# Fitting a nanobody to a helical surface of ZapA

A surface that mixes oily and polar side chains poses a chemical problem. A binder gains by covering the nonpolar groups, but any amide or charge that it shields from water needs a new partner. Our example is the bacterial cell division protein ZapA from the Chlorobium/Pelodictyon group, possibly a single domain of it, and the binder is a nanobody. All structures and binding effects described here come from computation, and none is a laboratory measurement.

Target sequence: MEKFDVNVYGDTYPLRADTREAVENAAGEVDRRMRRFAVQAPSFEPLRLAVLAAVELAEEKLQLEETMAGLQERIGKLNAFVGDNLQ

Starting nanobody: QVQLVESGGGLVQAGASLRLSCAASGSFPFSEKANFGWYRQAPGKQRELVAAINWGSGSTNYADSVKGRFTISRDRAKNMVYLQMNSLKPEDTAVYYCNFLDDYNDELILSWGQGTQVTVSS

Residues are numbered sequentially along each chain, without an antibody numbering scheme. Every mutation is in the binder, and each mutant is built on and compared with the baseline, the best design so far.

At the outset, the binder's framework lies against the target helix carrying Arg36, Val39 and Gln40. CDR1 reaches target Gln40 and Ala41, while CDR3 runs from Gln40 across Phe44, in a loop, to helical Arg48, Val51 and Leu52.

## CDR3 and the edge of CDR1

With p.Asp102Asn + p.Leu108Ile, predicted affinity is essentially unchanged. In CDR3, binder residue 102 only grazes target Phe44, whether as an acid or an amide. Binder Leu108 rests against target Phe44, Arg48, Val51 and Leu52, whereas isoleucine, which branches closer to the backbone, keeps only Arg48. The contacts do not explain why this loss costs so little. The starting design remains the baseline.

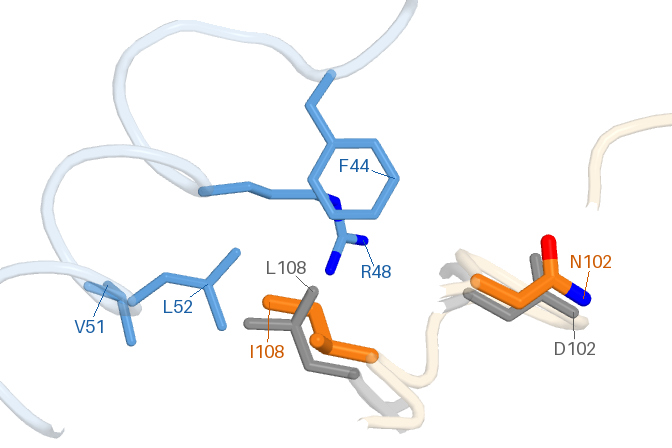
Mutations p.Asp102Asn + p.Leu108Ile, with old side chains in gray, new ones in orange, and target Phe44, Arg48, Val51 and Leu52 in blue. Dashes in these pictures mark polar contacts in a single prediction; the text counts only contacts that most of the models share.

The CDR1 mutation p.Asn35Ala is predicted to be harmless, though of no clear benefit. Like the asparagine, binder Ala35 sits against target Gln40 and Ala41, and it adds a backbone hydrogen bond to Gln40. Elsewhere, binder Leu101 reaches target Phe37 and binder Leu110 meets target Leu52. The asparagine's amide appears dispensable, but the baseline stays as it is.

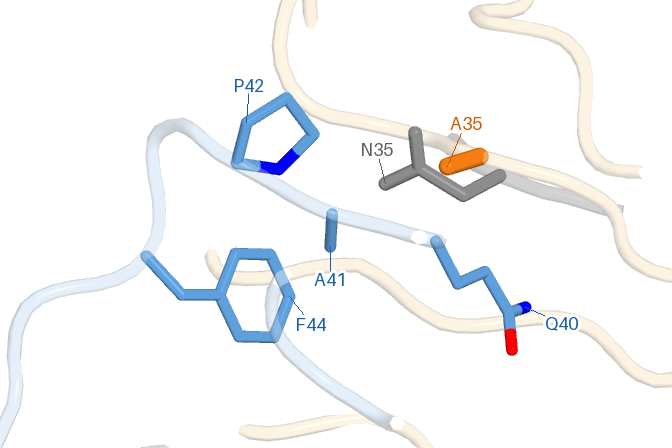
The p.Asn35Ala site with target Gln40, Ala41, Pro42 and Phe44.

The mutant p.Leu101Phe + p.Asp103Pro is far less likely to bind, by the model. In the baseline, binder Leu101 nestles among target Gln40, Ala41, Phe44 and Leu52, and binder Asp103 touches Phe44 and forms a salt bridge with Arg48. The mutant cannot be placed reliably on the target. A rigid ring may crowd the leucine's space, while proline removes the charge and restricts the backbone, so either could be responsible.

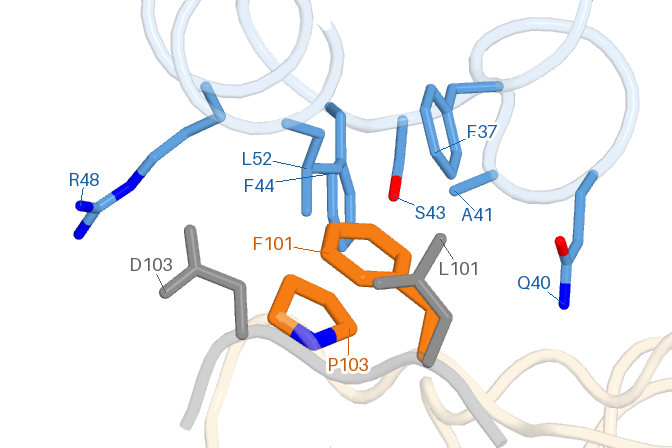
Mutations p.Leu101Phe + p.Asp103Pro overlaid on the baseline pose, near target Phe37, Gln40, Phe44, Arg48 and Leu52.

Predicted affinity falls with p.Asp102Ala + p.Leu108Tyr. Binder Ala102 remains marginal to target Phe44. Binder Tyr108 keeps Phe44 and Arg48 but loses target Val51 and Leu52. A flat ring may suit this patch poorly, yet Ile108 gave up those same contacts with little effect, so tyrosine's bulk or the loss of Asp102 may also matter.

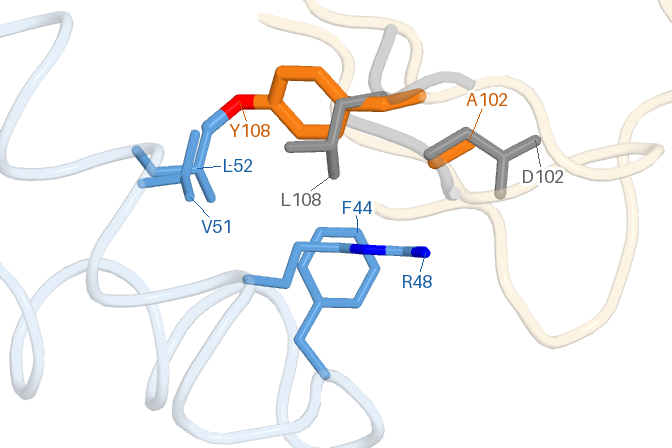
Mutations p.Asp102Ala + p.Leu108Tyr beside target Phe44, Arg48, Val51 and Leu52.

## The surface facing target Gln40

The pair p.Gly37Gln + p.Leu101Arg is expected to reduce affinity sharply. Binder Gly37, in CDR1, lies at the fringe of target Gln40, and binder Leu101 occupies a largely nonpolar niche. No dependable complex emerges for the mutant. Glutamine adds bulk where there was no side chain, and arginine brings a charge toward target Phe44 and Leu52, but their effects cannot be separated here.

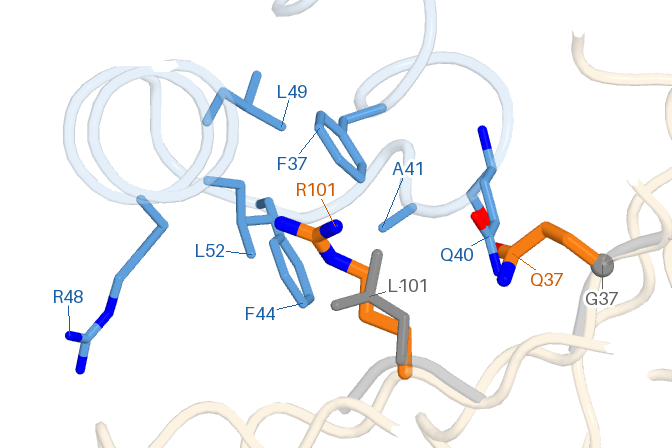
Mutations p.Gly37Gln + p.Leu101Arg superimposed on the baseline pose, with target residues including Phe37, Gln40, Phe44, Arg48 and Leu52.

On its own, p.Gly37Phe is predicted to be very harmful. The glycine's faint contact with target Gln40 gives way to a binder whose position is uncertain. A residue with little contact can still matter: binder Gly37 probably leaves room for Gln40 or for neighbouring binder side chains.

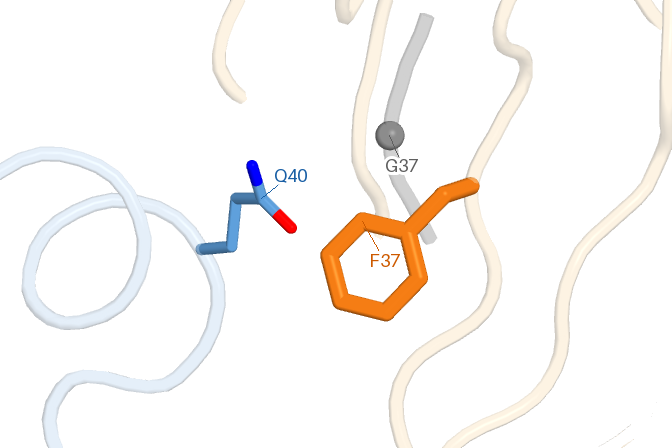
The p.Gly37Phe site next to target Gln40.

For p.Asn35Thr + p.Leu101Ser, predicted affinity drops steeply. Binder Asn35 and Leu101 both adjoin target Gln40 and Ala41 in the baseline, and the mutant has no trustworthy binding geometry. Serine is small and polar, and would leave target Phe44 and Leu52 less covered. Position 35 accepts alanine, which casts suspicion on the serine, although branched threonine could cause trouble of its own.

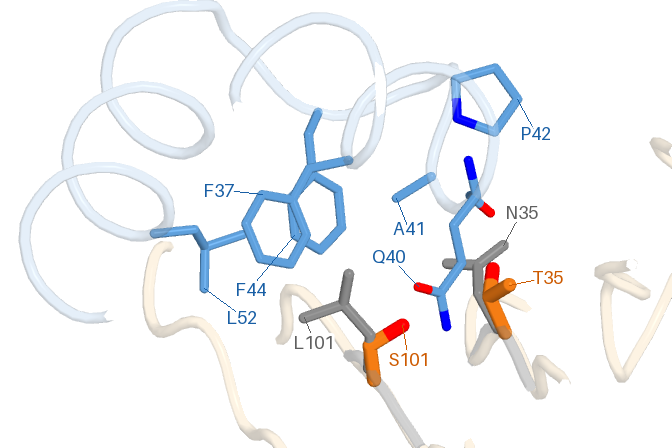
Mutations p.Asn35Thr + p.Leu101Ser laid over the baseline pose, near target Phe37, Gln40, Ala41, Phe44 and Leu52.

## The later CDR3 residues and their CDR1 neighbours

The mutation p.Leu110Arg leaves predicted affinity about where it was. Binder Leu110 only brushes target Leu52, whereas arginine reaches target Glu59 and forms a salt bridge. Binder Leu101 also gains contact with target Phe37. An ion pair at the rim may barely repay the cost of taking both charges partly out of water. The baseline is unchanged.

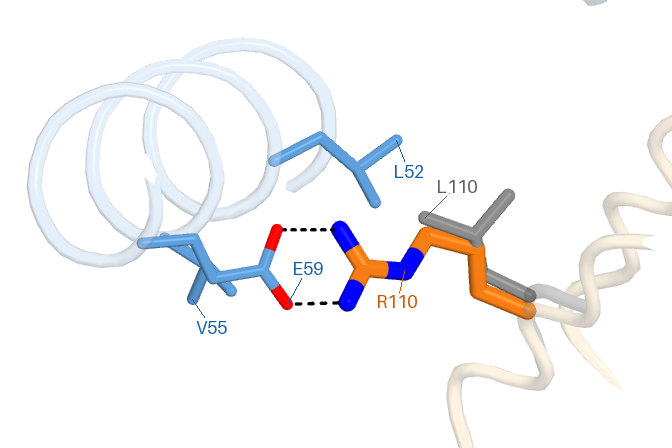
The p.Leu110Arg site with target Leu52, Val55 and Glu59.

By the model, p.Asp106Glu + p.Leu108Gly is much less likely to bind. Binder Asp106 has only a glancing contact with target Arg48, while binder Leu108 covers Phe44, Arg48, Val51 and Leu52. The mutant finds no convincing placement. Glycine removes that cover altogether and loosens the loop, making it the likelier cause.

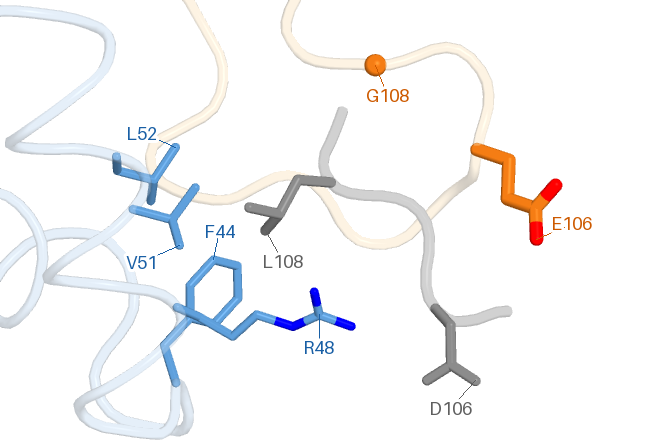
Mutations p.Asp106Glu + p.Leu108Gly overlaid on the baseline pose, facing target Phe44, Arg48, Val51 and Leu52.

The combination p.Phe36Gln + p.Asp106Glu is predicted to be neutral. Before and after, binder residue 36 hardly meets target Gln40, and binder residue 106 hardly meets target Arg48. In the framework, binder Tyr39 settles against Gln40 and binder Arg47 gains a backbone hydrogen bond to target Arg36, without net benefit. The baseline stands, and the tolerance of Glu106 here strengthens the case against Gly108.

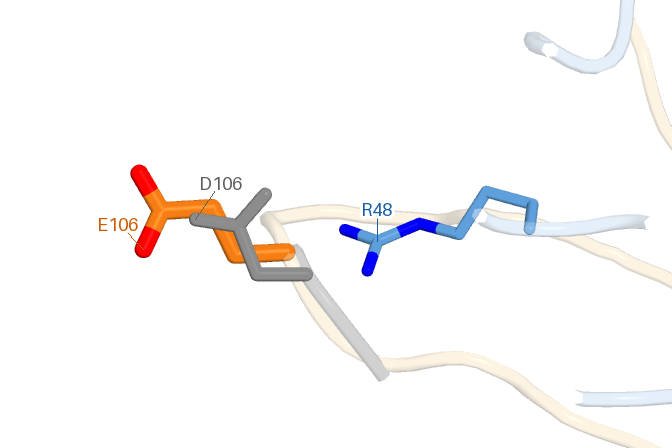
The p.Asp106Glu site beside target Arg48.

A large fall in predicted affinity follows p.Asn99Arg + p.Leu108Ile. In the baseline, binder Asn99 of CDR3 hydrogen-bonds to target Gln40, and binder Leu108 covers the patch around Phe44. The mutant's docking is too uncertain to interpret. Because Ile108 was tolerated in an earlier pair, the long, charged arginine is the main suspect, probably fitting badly where a short amide meets Gln40.

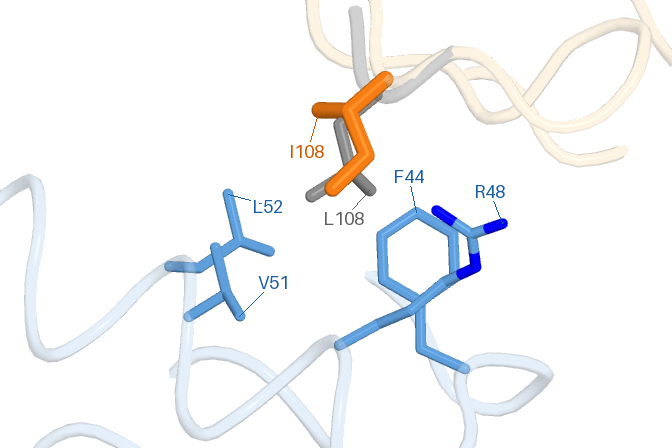
The p.Leu108Ile site with target Phe44, Arg48, Val51 and Leu52.

No real change in affinity is expected from p.Phe36Asn. Binder Asn36, like phenylalanine and glutamine, merely skirts target Gln40. The target seems indifferent to these side chains, and the baseline keeps its phenylalanine.

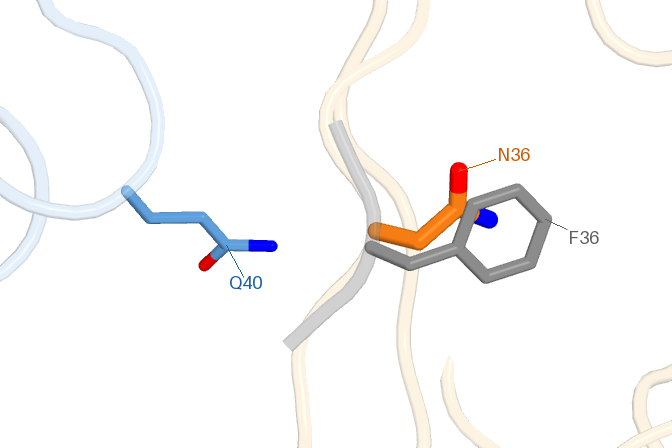
The p.Phe36Asn site near target Gln40.

Predicted affinity rises with p.Glu107Arg + p.Leu110Arg. Binder Glu107 has no consistent target contact, and Arg107 only lightly touches target Arg48. Binder Arg110 again trades a marginal contact with target Leu52 for the salt bridge to Glu59. Since Arg110 alone was neutral, the change at 107 seems to contribute, by itself or in combination. Its contacts do not show how, though it may alter the charge balance of this acidic loop. This mutant becomes the baseline.

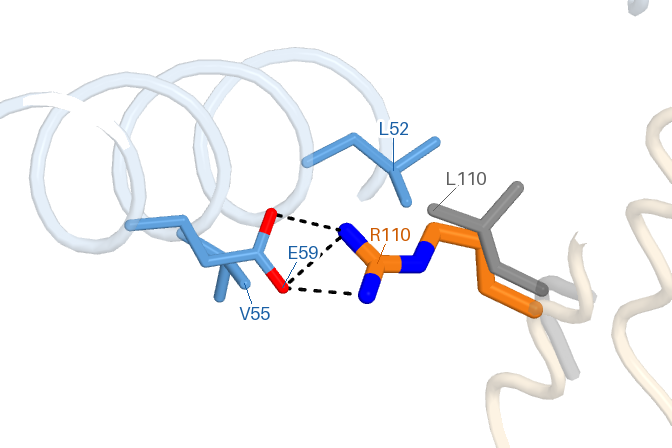
The p.Leu110Arg site facing target Leu52, Val55 and Glu59.

## The hydrogen-bonding groups around target Gln40

On this baseline, p.Asn99Ile is expected to reduce affinity greatly. Binder Asn99 hydrogen-bonds to target Gln40, and with isoleucine the model cannot settle on a complex. Isoleucine is similar in size, but its branched side chain can neither donate nor accept a hydrogen bond. This suggests that Gln40 needs a well-placed polar partner.

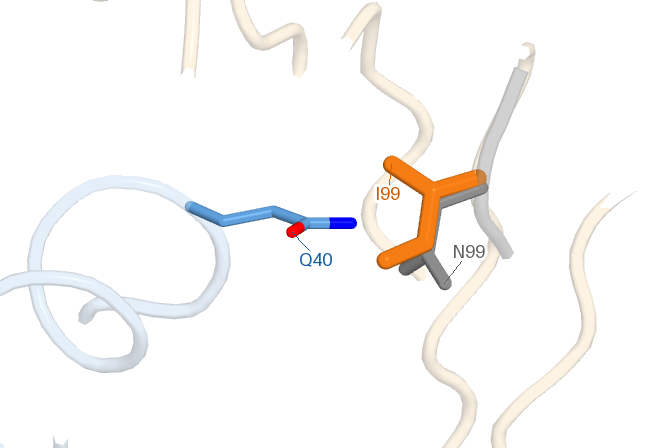
Mutation p.Asn99Ile superimposed on the baseline pose, beside target Gln40.

The single mutant p.Gly37Gln is far less likely to bind, according to the model. Binder Gly37 just grazes target Gln40, and glutamine leaves the binder without a credible position. A polar side chain thus fares as badly as an aromatic one, which points to a lack of space. This mutation could by itself account for the earlier result with Arg101.

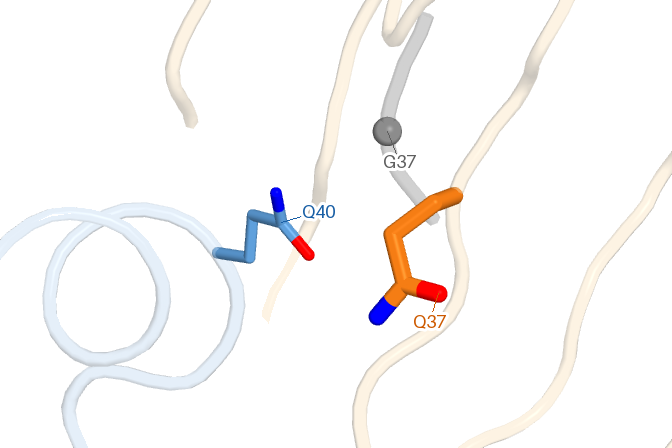
The p.Gly37Gln site with target Gln40.

Introduced alongside Arg107 and Arg110, p.Asn35Ala is predicted to be helpful. Binder Ala35 again keeps target Gln40 and Ala41 and adds a backbone hydrogen bond to Gln40. This time binder Asn99 also gains a backbone hydrogen bond to Gln40, binder Lys33 meets target Ser43, and binder Leu108 regains contact with target Arg48. The smaller side chain may let the loops seat more closely. The same mutation was neutral in the starting design, so its value appears to depend on context. It joins the baseline.

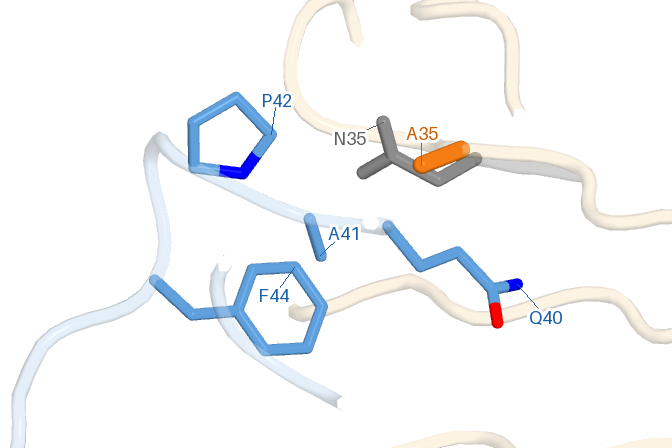
The p.Asn35Ala site among target Gln40, Ala41, Pro42 and Phe44.

With p.Asn99Tyr + p.Asp103Glu, predicted affinity falls a long way. Binder Tyr99 keeps the backbone hydrogen bond to target Gln40 and leans against target Phe37, but the side-chain hydrogen bond is gone. Binder Glu103 preserves the salt bridge with target Arg48 while losing Phe44. The loss at 99 fits the isoleucine result, although the longer acid may share the cost.

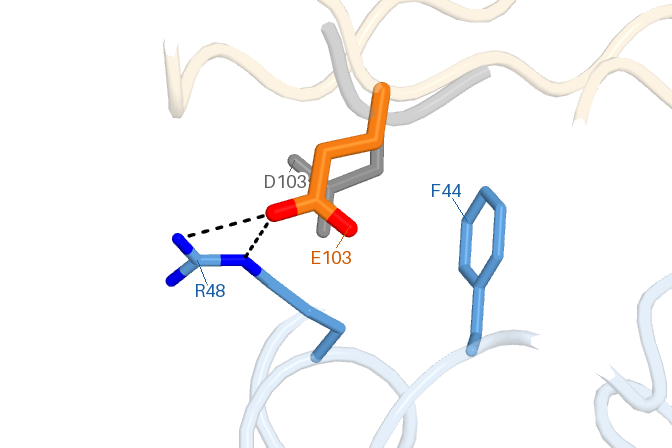
The p.Asp103Glu site with target Phe44 and Arg48.

The mutation p.Phe100Pro is predicted to be strongly harmful. Binder Phe100 scarcely touches target Gln40; Pro100 has no lasting target contact, and the nanobody binds in a different orientation. Proline lacks a backbone NH and restricts the chain, so it plausibly distorts the stretch that positions binder Asn99 and Leu101.

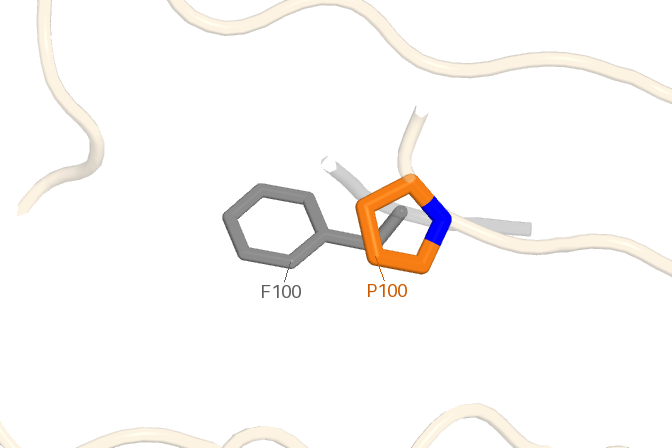
Mutation p.Phe100Pro, with the previous binder overlaid on the new pose and no target residue close enough to be drawn.

## The interface as a whole

The best design carries p.Asn35Ala + p.Glu107Arg + p.Leu110Arg. By the model it is far more likely to bind than the starting nanobody, although its interface is predicted with only moderate confidence.

Final nanobody: QVQLVESGGGLVQAGASLRLSCAASGSFPFSEKAAFGWYRQAPGKQRELVAAINWGSGSTNYADSVKGRFTISRDRAKNMVYLQMNSLKPEDTAVYYCNFLDDYNDRLIRSWGQGTQVTVSS

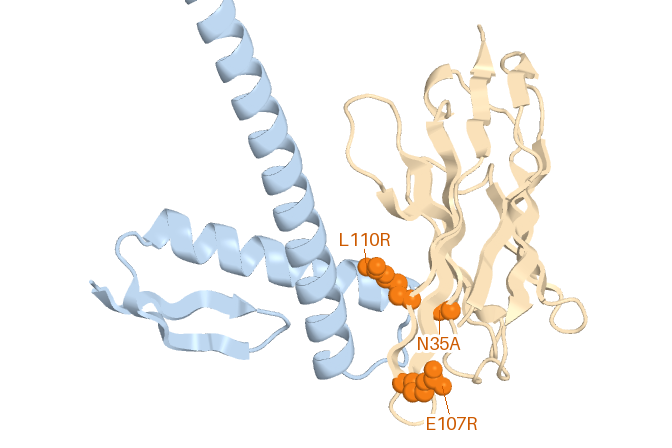
The final complex, with the target in pale blue, the binder in pale orange and the side chains that differ from the start as orange spheres.

The predictions favor a binder organized around target Gln40, with a short amide at binder position 99, glycine at 37 and, in the final context, alanine at 35. Framework Tyr39 and Leu49, with Ala52 and Asn61 of CDR2, cover the target's Arg36, Val39 and Gln40, though these binder residues were never varied.

Around target Phe44 and Leu52, the predictions favor aliphatic side chains: leucine at binder position 101, and leucine or perhaps isoleucine at 108. Binder Asp103 pairs with target Arg48. The evidence for these three positions comes only from double mutants. At the rim, arginines at binder positions 107 and 110 are favored together, the latter pairing with target Glu59, while positions 36 and 106 tolerate the substitutions tried.

The changes to avoid, by the model, are bulk at binder position 37, loss of the amide at 99, proline at 100 and, less certainly, anything that strips the nonpolar cover from 101 or 108.